The site posed a problem of mixed chemistry: a binder had to cover nonpolar side chains while also satisfying the charged groups, amides and exposed backbone among them. The target was a response regulator of a two-component signal transduction system from Algoriphagus, possibly a single domain of it, and the starting design was a helical minibinder of 88 residues. All structures and outcomes described here were computed, and none was measured in an experiment.

Target sequence: MKNFDLLIVDDDPAFRKIHEALVRRSEFHDAPVLLENGQTTIEYLESNPSGNKLLLLDIFMPVVDGWTVLDYIEGLKKPESIKVILITSSVNKSDKVKAMDYVSVIEYIEKPLVEDYLRMLKNQFLF

Starting binder: DMTIKEAIEEYKRRVANDDSDKGKKMRELLEELEEAVDDLENGEGDPEDVEERINEILERIRALAPPEYALLLHAYKLLKRKLKKAAQ

A model of the two together, with the target as the first chain:
């Protein structure tokens, strides 16, 4: 049982499934929440304001993108209770610089995540 | 959440007896990070130069130990936020 909620946020159902499988295979979390867009993610955070959360957050989503989700998180009273691994189909320097300005962002990586990263992250004091 | 200093100390403990090249390099990087963080907190030198040095050290840690990097980065960002608020 984990002391945080894990949210897998991606508008591509293939990547949601890939990341859910990696989470389960690595035994990183028992019950990841799958969210299909930025709007449902903001609604989830609004409806579940307490407790620690880790987001595996896709940047490029239609209408409400990952940056908009990050802006929402930054405005919260306790943004430190939420940590974000930003995941992208294409890494670039300007987006990495932008990502590092968000307190909640702990990593900026190309998708998909690798299983070994999740296994090693399990051994850290995330929350 | 751990402070950046608490996180540095914890990771130093984890590699204290690690005589591999990775462990030795990690100890060196953590000592450099601690010194730079101290400089930033105490207002020693130009804050932009010190922050650039911290970012460089963190990138070297990322290349060596990505999960440790993630937690150190977060703790550092919390420190920066705290210092920015204190300056207001």
């Amino acid at each position: 049982m984990k002391n945080f909620d894990l949210l897998i946020v991606d508008d591509d159902p293939a990547f949601r499934k890939i990341h859910e499988a990696l989470v389960r295979r690595s035994e990183f979390h028992d019950a990841p929440v799958l969210l299909e867009n930025g709007q449902t993610t903001i609604e989830y955070l609004e409806s579940n304001p307490s407790g620690n959360k880790l987001l595996l957050l896709d940047i490029f989503m239609p209408v409400v993108d990952g940056w908009t989700v990050l802006d929402y998180i930054e405005g919260l009273k306790k943004p430190e209770s939420i940590k974000v691994i930003l995941i992208t189909s294409s890494v670039n320097k300007s987006d990495k610089v932008k990502a590092m300005d968000y307190v909640s962002v702990i990593e900026y990586i190309e998708k998909p995540l690798v299983e070994d990263y999740l296994r090693m992250l399990k051994n850290q004091f995330l929350f | 959440d751990m402070t950046i200093k608490e996180a540095i100390e914890e990771y130093k403990r984890r590699v204290a007896n690690d005589d591999s090249d990775k462990g030795k390099k990690m100890r060196e990087l953590l000592e450099e990070l601690e010194e730079a963080v101290d400089d930033l907190e105490n207002g020693e030198g130009d804050p932009e130069d010190v922050e650039e040095r911290i970012n460089e050290i963190l990138e070297r840690i990322r290349a060596l130990a990505p999960p440790e990097y993630a937690l150190l980065l977060h703790a550092y960002k919390l420190l920066k936020r705290k210092l920015k608020k204190a300056a207001q």

Round 1 introduced Asp1→Glu/Pro67→Phe into the binder, and predicted affinity fell sharply. Asp1, in the N-terminal loop, had formed a salt bridge with target Lys83. Pro67, early in helix 4, had nestled against target Tyr117, Met120, Leu121 and Gln124. The mutant could not be placed reliably on the target. Glutamate preserves the charge, so crowding by the phenyl ring seemed the likelier cause, although the mutations were not tested separately.

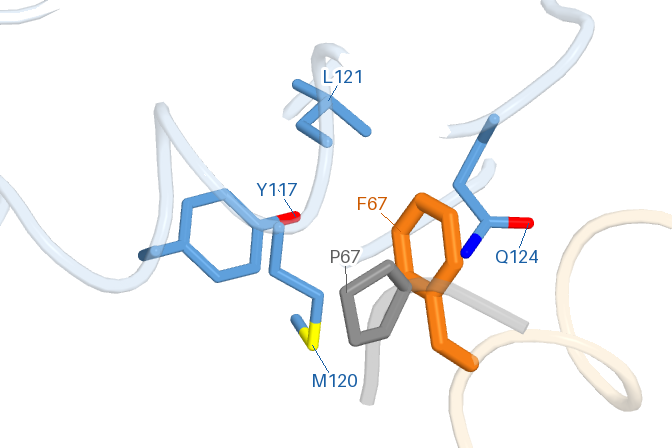
Pro67→Phe beside target Tyr117, Met120, Leu121 and Gln124, with the old side chain in gray, the new one in orange and target residues in blue. In every panel, a dashed line is a polar contact in that particular model; only those that persist from model to model count as bonds in the text.

Round 2 tried Gly23→Ala/Glu68→Ser, which lowered predicted affinity. Gly23 in helix 2 had made no lasting contact, and Glu68 in helix 4 had only grazed target Gln124. The modelled complex became uncertain, a result these sparse contacts did not explain.

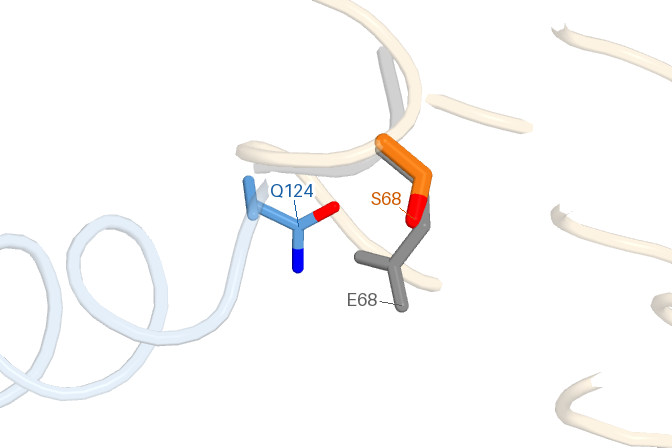
Glu68→Ser with target Gln124.

With Glu68→Tyr/Leu73→Tyr in round 3, predicted affinity fell. Tyr68 lay against target Gln124, but Tyr73, also in helix 4, reached only target Met100, whereas leucine had covered Ile106 too. Binder Tyr69 gained contact with target Met100 as binder Lys77 lost its packing there, and binder Arg81 left target Pro79. A flat, hydroxyl-tipped ring may have suited this aliphatic patch less well than leucine.

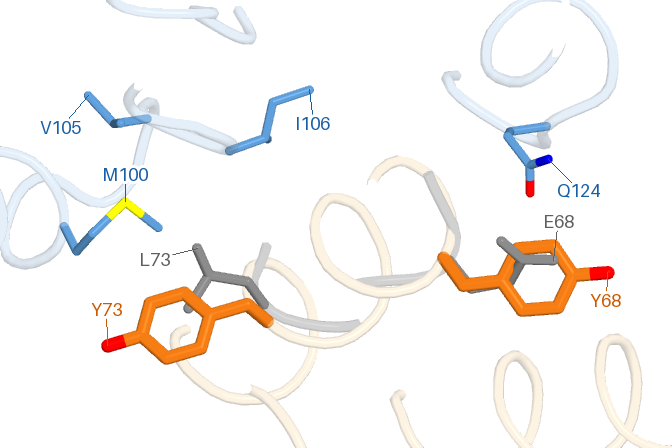
Leu73→Tyr and Glu68→Tyr with target Met100, Val105, Ile106 and Gln124.

Round 4 combined Glu68→His/His74→Phe/Arg81→Met, and predicted affinity dropped steeply. Along helix 4, Glu68 had skimmed target Gln124, His74 had rested on target Lys83 and Ile106, and Arg81 on target Pro79 and Val103. No dependable binding arrangement emerged. Removing polar groups beside a partly charged surface might have been costly, but no single mutation could be blamed.

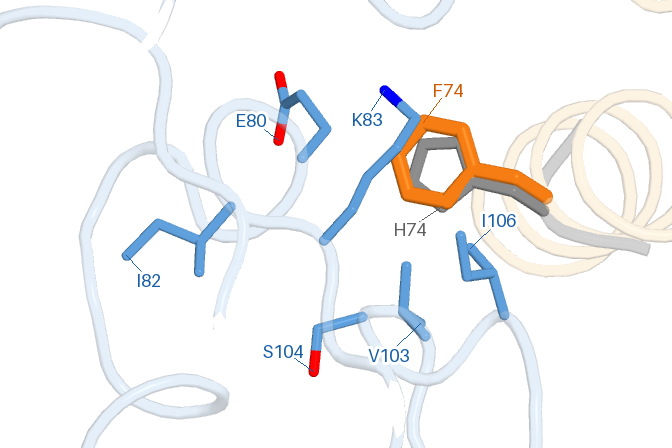
His74→Phe among target Glu80, Ile82, Lys83, Val103, Ser104 and Ile106.

Arg62→Val/Arg81→Gly, in round 5, brought a large fall in predicted affinity. Arg62 in helix 3 had sat near the like charge of target Lys96, yet it had formed a salt bridge with target Glu107 and a hydrogen bond to the backbone of target Tyr108. Valine can make neither interaction with its side chain. Glycine removed the side chain that had met target Pro79 and Val103, and it also tends to loosen helices. The binder's placement became unreliable, and the starting design remained the current lead.

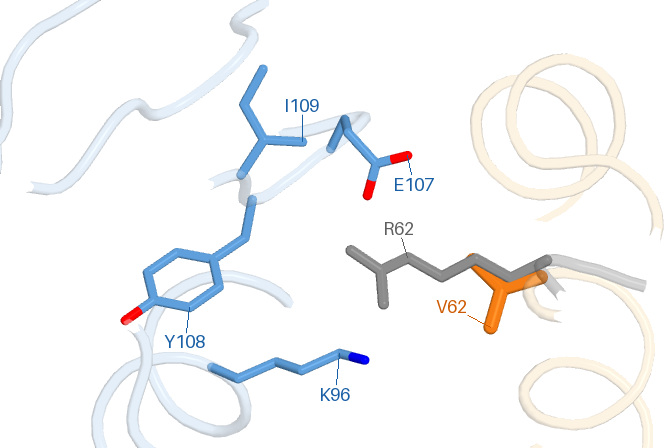
Arg62→Val near target Lys96, Glu107, Tyr108 and Ile109.

Round 6 introduced Asp1→Ser/Leu71→Val, and predicted affinity rose. Ser1 gave up the salt bridge to target Lys83. In helix 4, Leu71 had touched target Gln124 and Leu126, while valine kept only Gln124. These losses did not explain the gain, though an exposed terminal salt bridge is often worth little, and a shorter side chain may have let the helix sit more comfortably. Both mutations were carried forward.

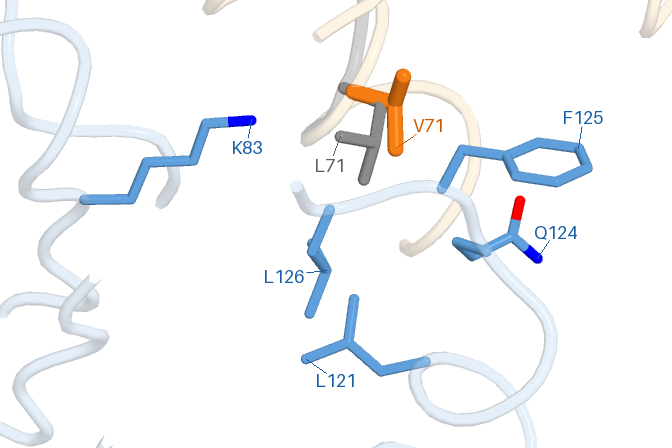
Leu71→Val with target Lys83, Leu121, Gln124, Phe125 and Leu126.

In round 7, Arg14→Asp/Val50→Ala/His74→Trp sent predicted affinity far below that of the current lead. Arg14 in helix 1 had donated a hydrogen bond to the backbone of target Asn123, which a carboxylate cannot do. His74 had fitted against target Glu80, Lys83 and Ile106, where tryptophan may have been too large. Val50 in helix 3 had no persistent target partner. Without a trustworthy model of the mutant complex, these explanations stayed tentative.

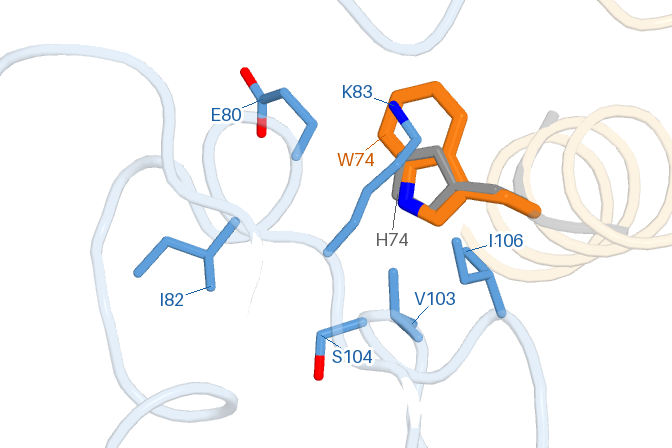
His74→Trp among target Glu80, Ile82, Lys83, Val103, Ser104 and Ile106.

Round 8 paired Arg62→Trp/His74→Met, and predicted affinity fell heavily. Tryptophan removed the charge that had paired with target Glu107, while methionine replaced the compact polar ring beside target Glu80 and Lys83. The binder found no well-defined position. Both sites had now featured in several losses, suggesting that nonpolar surface was a poor substitute for their polar groups.

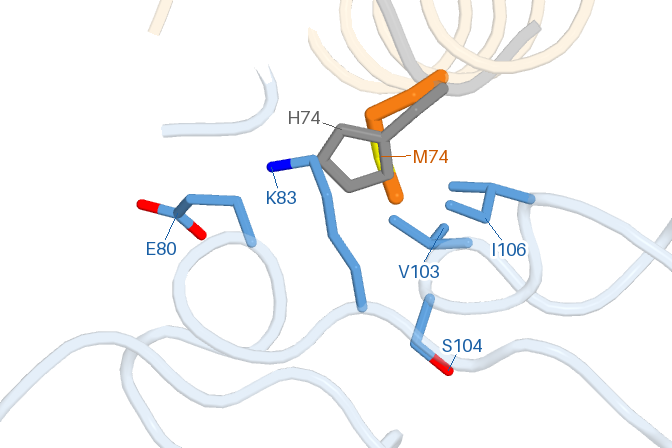
His74→Met with target Glu80, Lys83, Val103, Ser104 and Ile106.

Round 9 tried Ala7→Leu/Pro67→Gly, which raised predicted affinity. Position 7 in helix 1 had no stable target contact immediately before or after the change. Gly67 only brushed target Met120, Leu121 and Gln124, where proline had packed firmly. Neighbouring binder Pro66 gained target Met120, and binder Tyr11 lost its packing against target Gln124. Less bulk at 67 may have let the start of helix 4 settle differently, though leucine could have contributed through the binder's own fold. This pair joined the current lead.

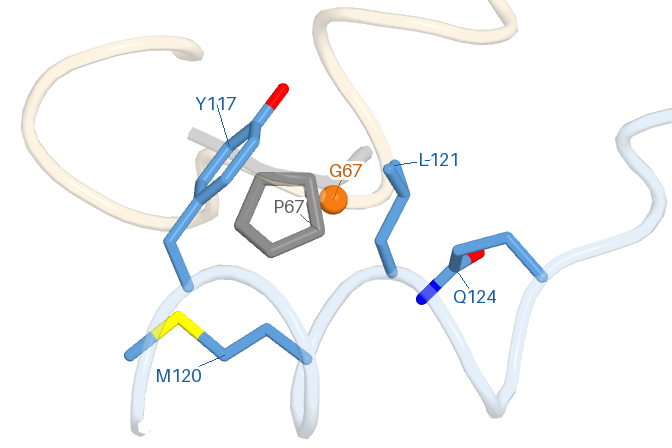
Pro67→Gly beside target Tyr117, Met120, Leu121 and Gln124.

After Arg14→Glu/Ala16→Gly/Glu68→Phe in round 10, predicted affinity was much lower. Arg14 had lightly touched target Asn123, Gln124 and Phe125, and glutamate held none of them. Loop position 16 stayed out of contact, and Phe68 leaned on target Gln124 as glutamate had. Binder Tyr11 gained target Phe125, while binder Val71 lost target Gln124. Charge reversal at 14 was a plausible cause, but the contact changes were modest for so large a fall.

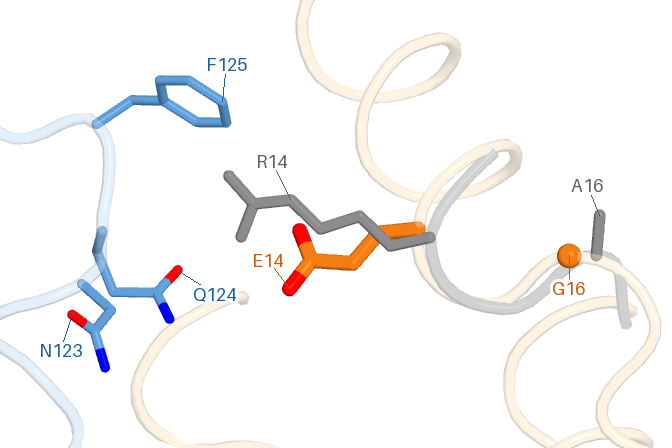
Arg14→Glu and Ala16→Gly with target Asn123, Gln124 and Phe125.

Round 11 combined Arg13→Lys/Lys22→Arg/Lys85→Glu, and predicted affinity rose. These positions, in helices 1, 2 and 4 respectively, made no sustained contact in either form. Elsewhere, binder Ser1 gained a hydrogen bond to target Glu80, binder Arg14 gained one to target Gln124, and binder Tyr11 met target Phe125, while binder His74 drew away from target Glu80. The benefit was presumably indirect, perhaps through shifts in helix packing or charge distribution. All three mutations were kept.

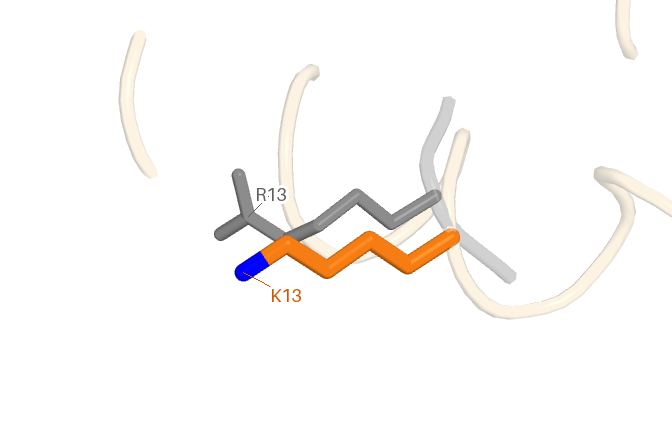
Arg13→Lys, with no target residue near enough to be drawn.

Met2→Leu/Arg14→Val lowered predicted affinity in round 12. Leu2 preserved the N-terminal loop's contact with target Phe125. Val14, however, lost everything arginine had supplied: hydrogen bonds to target Gln124 and the Asn123 backbone, and packing against Phe125. Target Glu80 also lost its hydrogen bond from binder Ser1 and regained contact with binder His74. The loss of arginine's reach and donor groups was the simplest reading.

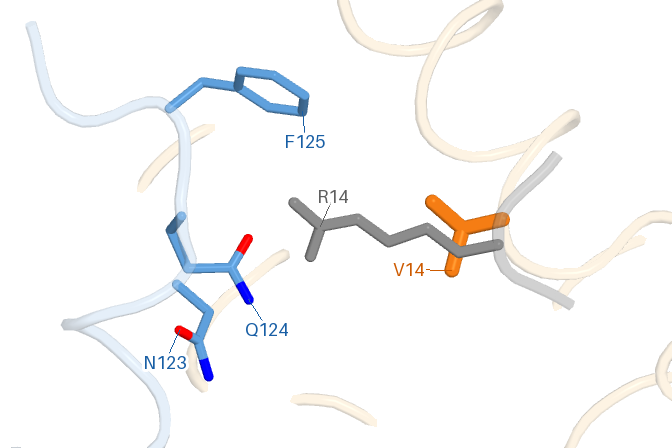
Arg14→Val with target Asn123, Gln124 and Phe125.

Round 13 introduced Gly67→Ile/Val71→Leu, and predicted affinity fell sharply. Ile67 engaged target Tyr117, Met120, Leu121 and Gln124, while Leu71 kept target Gln124 and traded Phe125 for Lys83. Farther along helix 4, binder His74, Leu78 and Arg81 picked up target Ser104, Val103 and the Glu74 backbone, respectively. Yet binder Arg62 lost its salt bridge, and binder Ser1 and Arg14 lost their hydrogen bonds to target Glu80 and Gln124. Added bulk appeared to have shifted the binder, gaining local packing at the expense of polar anchors.

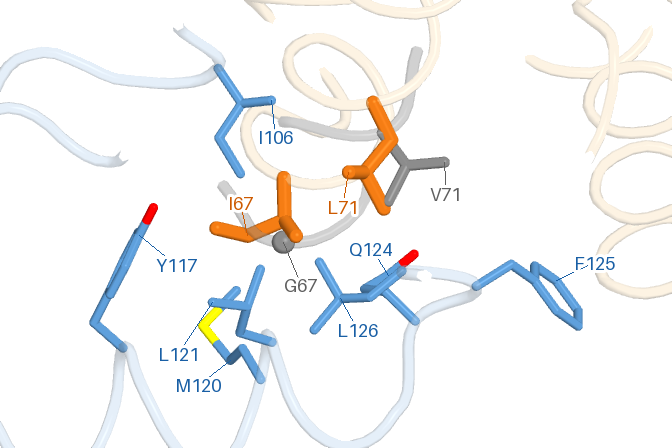
Val71→Leu and Gly67→Ile with target Ile106, Tyr117, Met120, Leu121, Gln124, Phe125 and Leu126.

In round 14, Arg14→Asp/Gly67→Ile/Tyr69→Phe produced a steep fall in predicted affinity. Aspartate removed arginine's donors to target Asn123 and Gln124, isoleucine added bulk near target Met120 and Leu121, and phenylalanine deleted the hydroxyl from a helix 4 ring that had lain against target Glu107. The new contacts were too uncertain to read. The result fitted earlier losses involving 14 and 67, and said little about 69 alone.

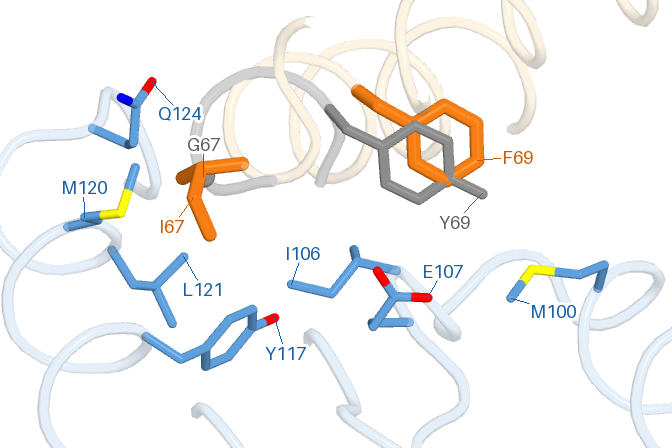
Gly67→Ile and Tyr69→Phe with target Met100, Ile106, Glu107, Tyr117, Met120, Leu121 and Gln124.

Round 15 tested Val71→Met/His74→Arg, and predicted affinity dropped by a wide margin. Met71 retained target Gln124 and Phe125 and added Leu126. Arg74 hydrogen-bonded to the target backbone at Glu80, where histidine had used Pro79, and brought a positive charge close to target Lys83. Binder Leu78 gained target Val103, but binder Ser1 and Arg14 lost their bonds to target Glu80 and Gln124, and binder Leu7 left target Phe125. Repulsion and crowding could both have contributed.

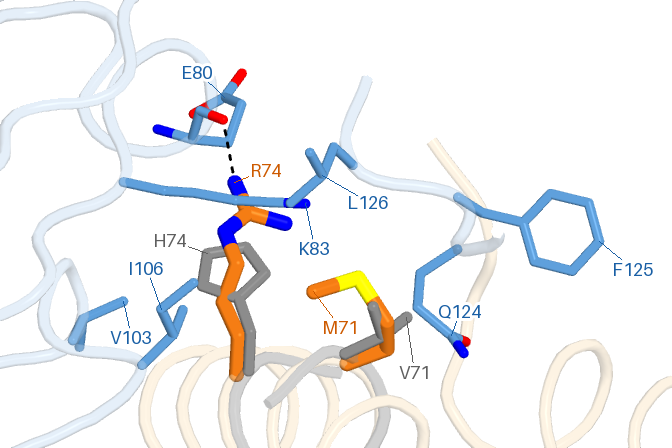
His74→Arg and Val71→Met with target Glu80, Lys83, Val103, Ile106, Gln124, Phe125 and Leu126.

With Glu10→Met/Arg62→Val in round 16, predicted affinity fell steeply. Met10 in helix 1 lay against target Phe125 as glutamate had, whereas Val62 lost the links to target Glu107 and Tyr108. Target Gln124 exchanged its hydrogen bonds with binder Tyr11 and Arg14 for ones to the backbone of binder Gly67 and Val71, and Val71 also reached target Leu126. Together with rounds 5 and 8, this suggested that Arg62 helped hold the whole interface in register.

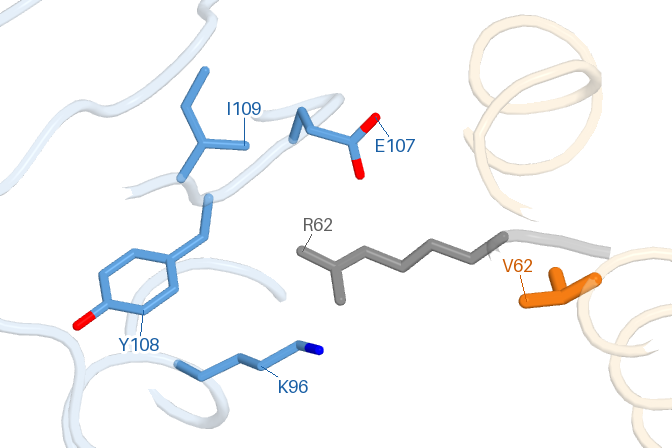
Arg62→Val beside target Lys96, Glu107, Tyr108 and Ile109.

The best design overall was the one from round 11, with predicted affinity far above that of the start and a confidently modelled interface. It carried Asp1→Ser/Ala7→Leu/Arg13→Lys/Lys22→Arg/Pro67→Gly/Leu71→Val/Lys85→Glu.

Final binder: SMTIKELIEEYKKRVANDDSDRGKKMRELLEELEEAVDDLENGEGDPEDVEERINEILERIRALAPGEYAVLLHAYKLLKRKLKEAAQ

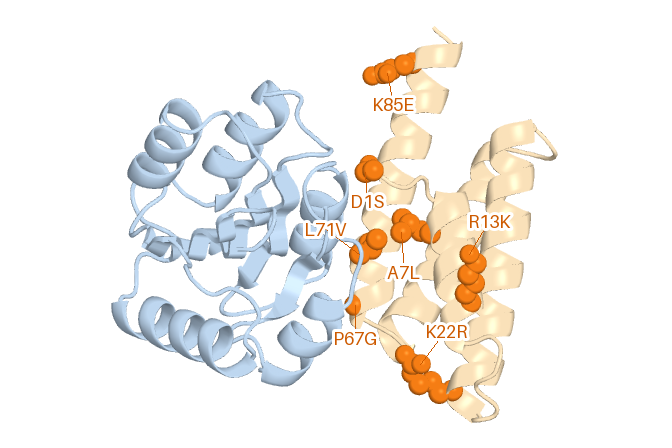
The whole final complex, with the target in pale blue, the binder in pale orange and side chains that differ from the start as orange spheres.

The predictions favored a binder whose helix 4 lay along the target with small residues at its centre: glycine at 67, valine at 71 against target Gln124 and Phe125, and the unchanged Ala70 on target Ile106. Leucine at 73 covered target Met100 and Ile106, and a compact, polar histidine at 74 bonded to the target Pro79 backbone. Binder Pro66 on target Tyr117 and Met120, Leu78 on target Pro79 and Glu80, and Lys77 bonded to the target backbone at Met100, Tyr102 and Val105 also belonged to this face, though they were never varied.

On either side, the predictions favored long, positively charged donors: Arg62 for target Glu107 and the Tyr108 backbone, with binder Glu59 pairing with nearby target Lys96, and Arg14 for target Asn123 and Gln124. Binder Met2, Leu7, Glu10, Tyr11 and Arg14 together surrounded target Phe125. Because mutations always came in groups, each positional preference remained an inference. Within that limit, the predictions argued against replacing either arginine, adding bulk at 67 or 71, or exchanging His74 for a nonpolar or positively charged residue, and no replacement of Glu68 appeared in an improved design. Extra packing was not favored when it came at the cost of the polar anchors.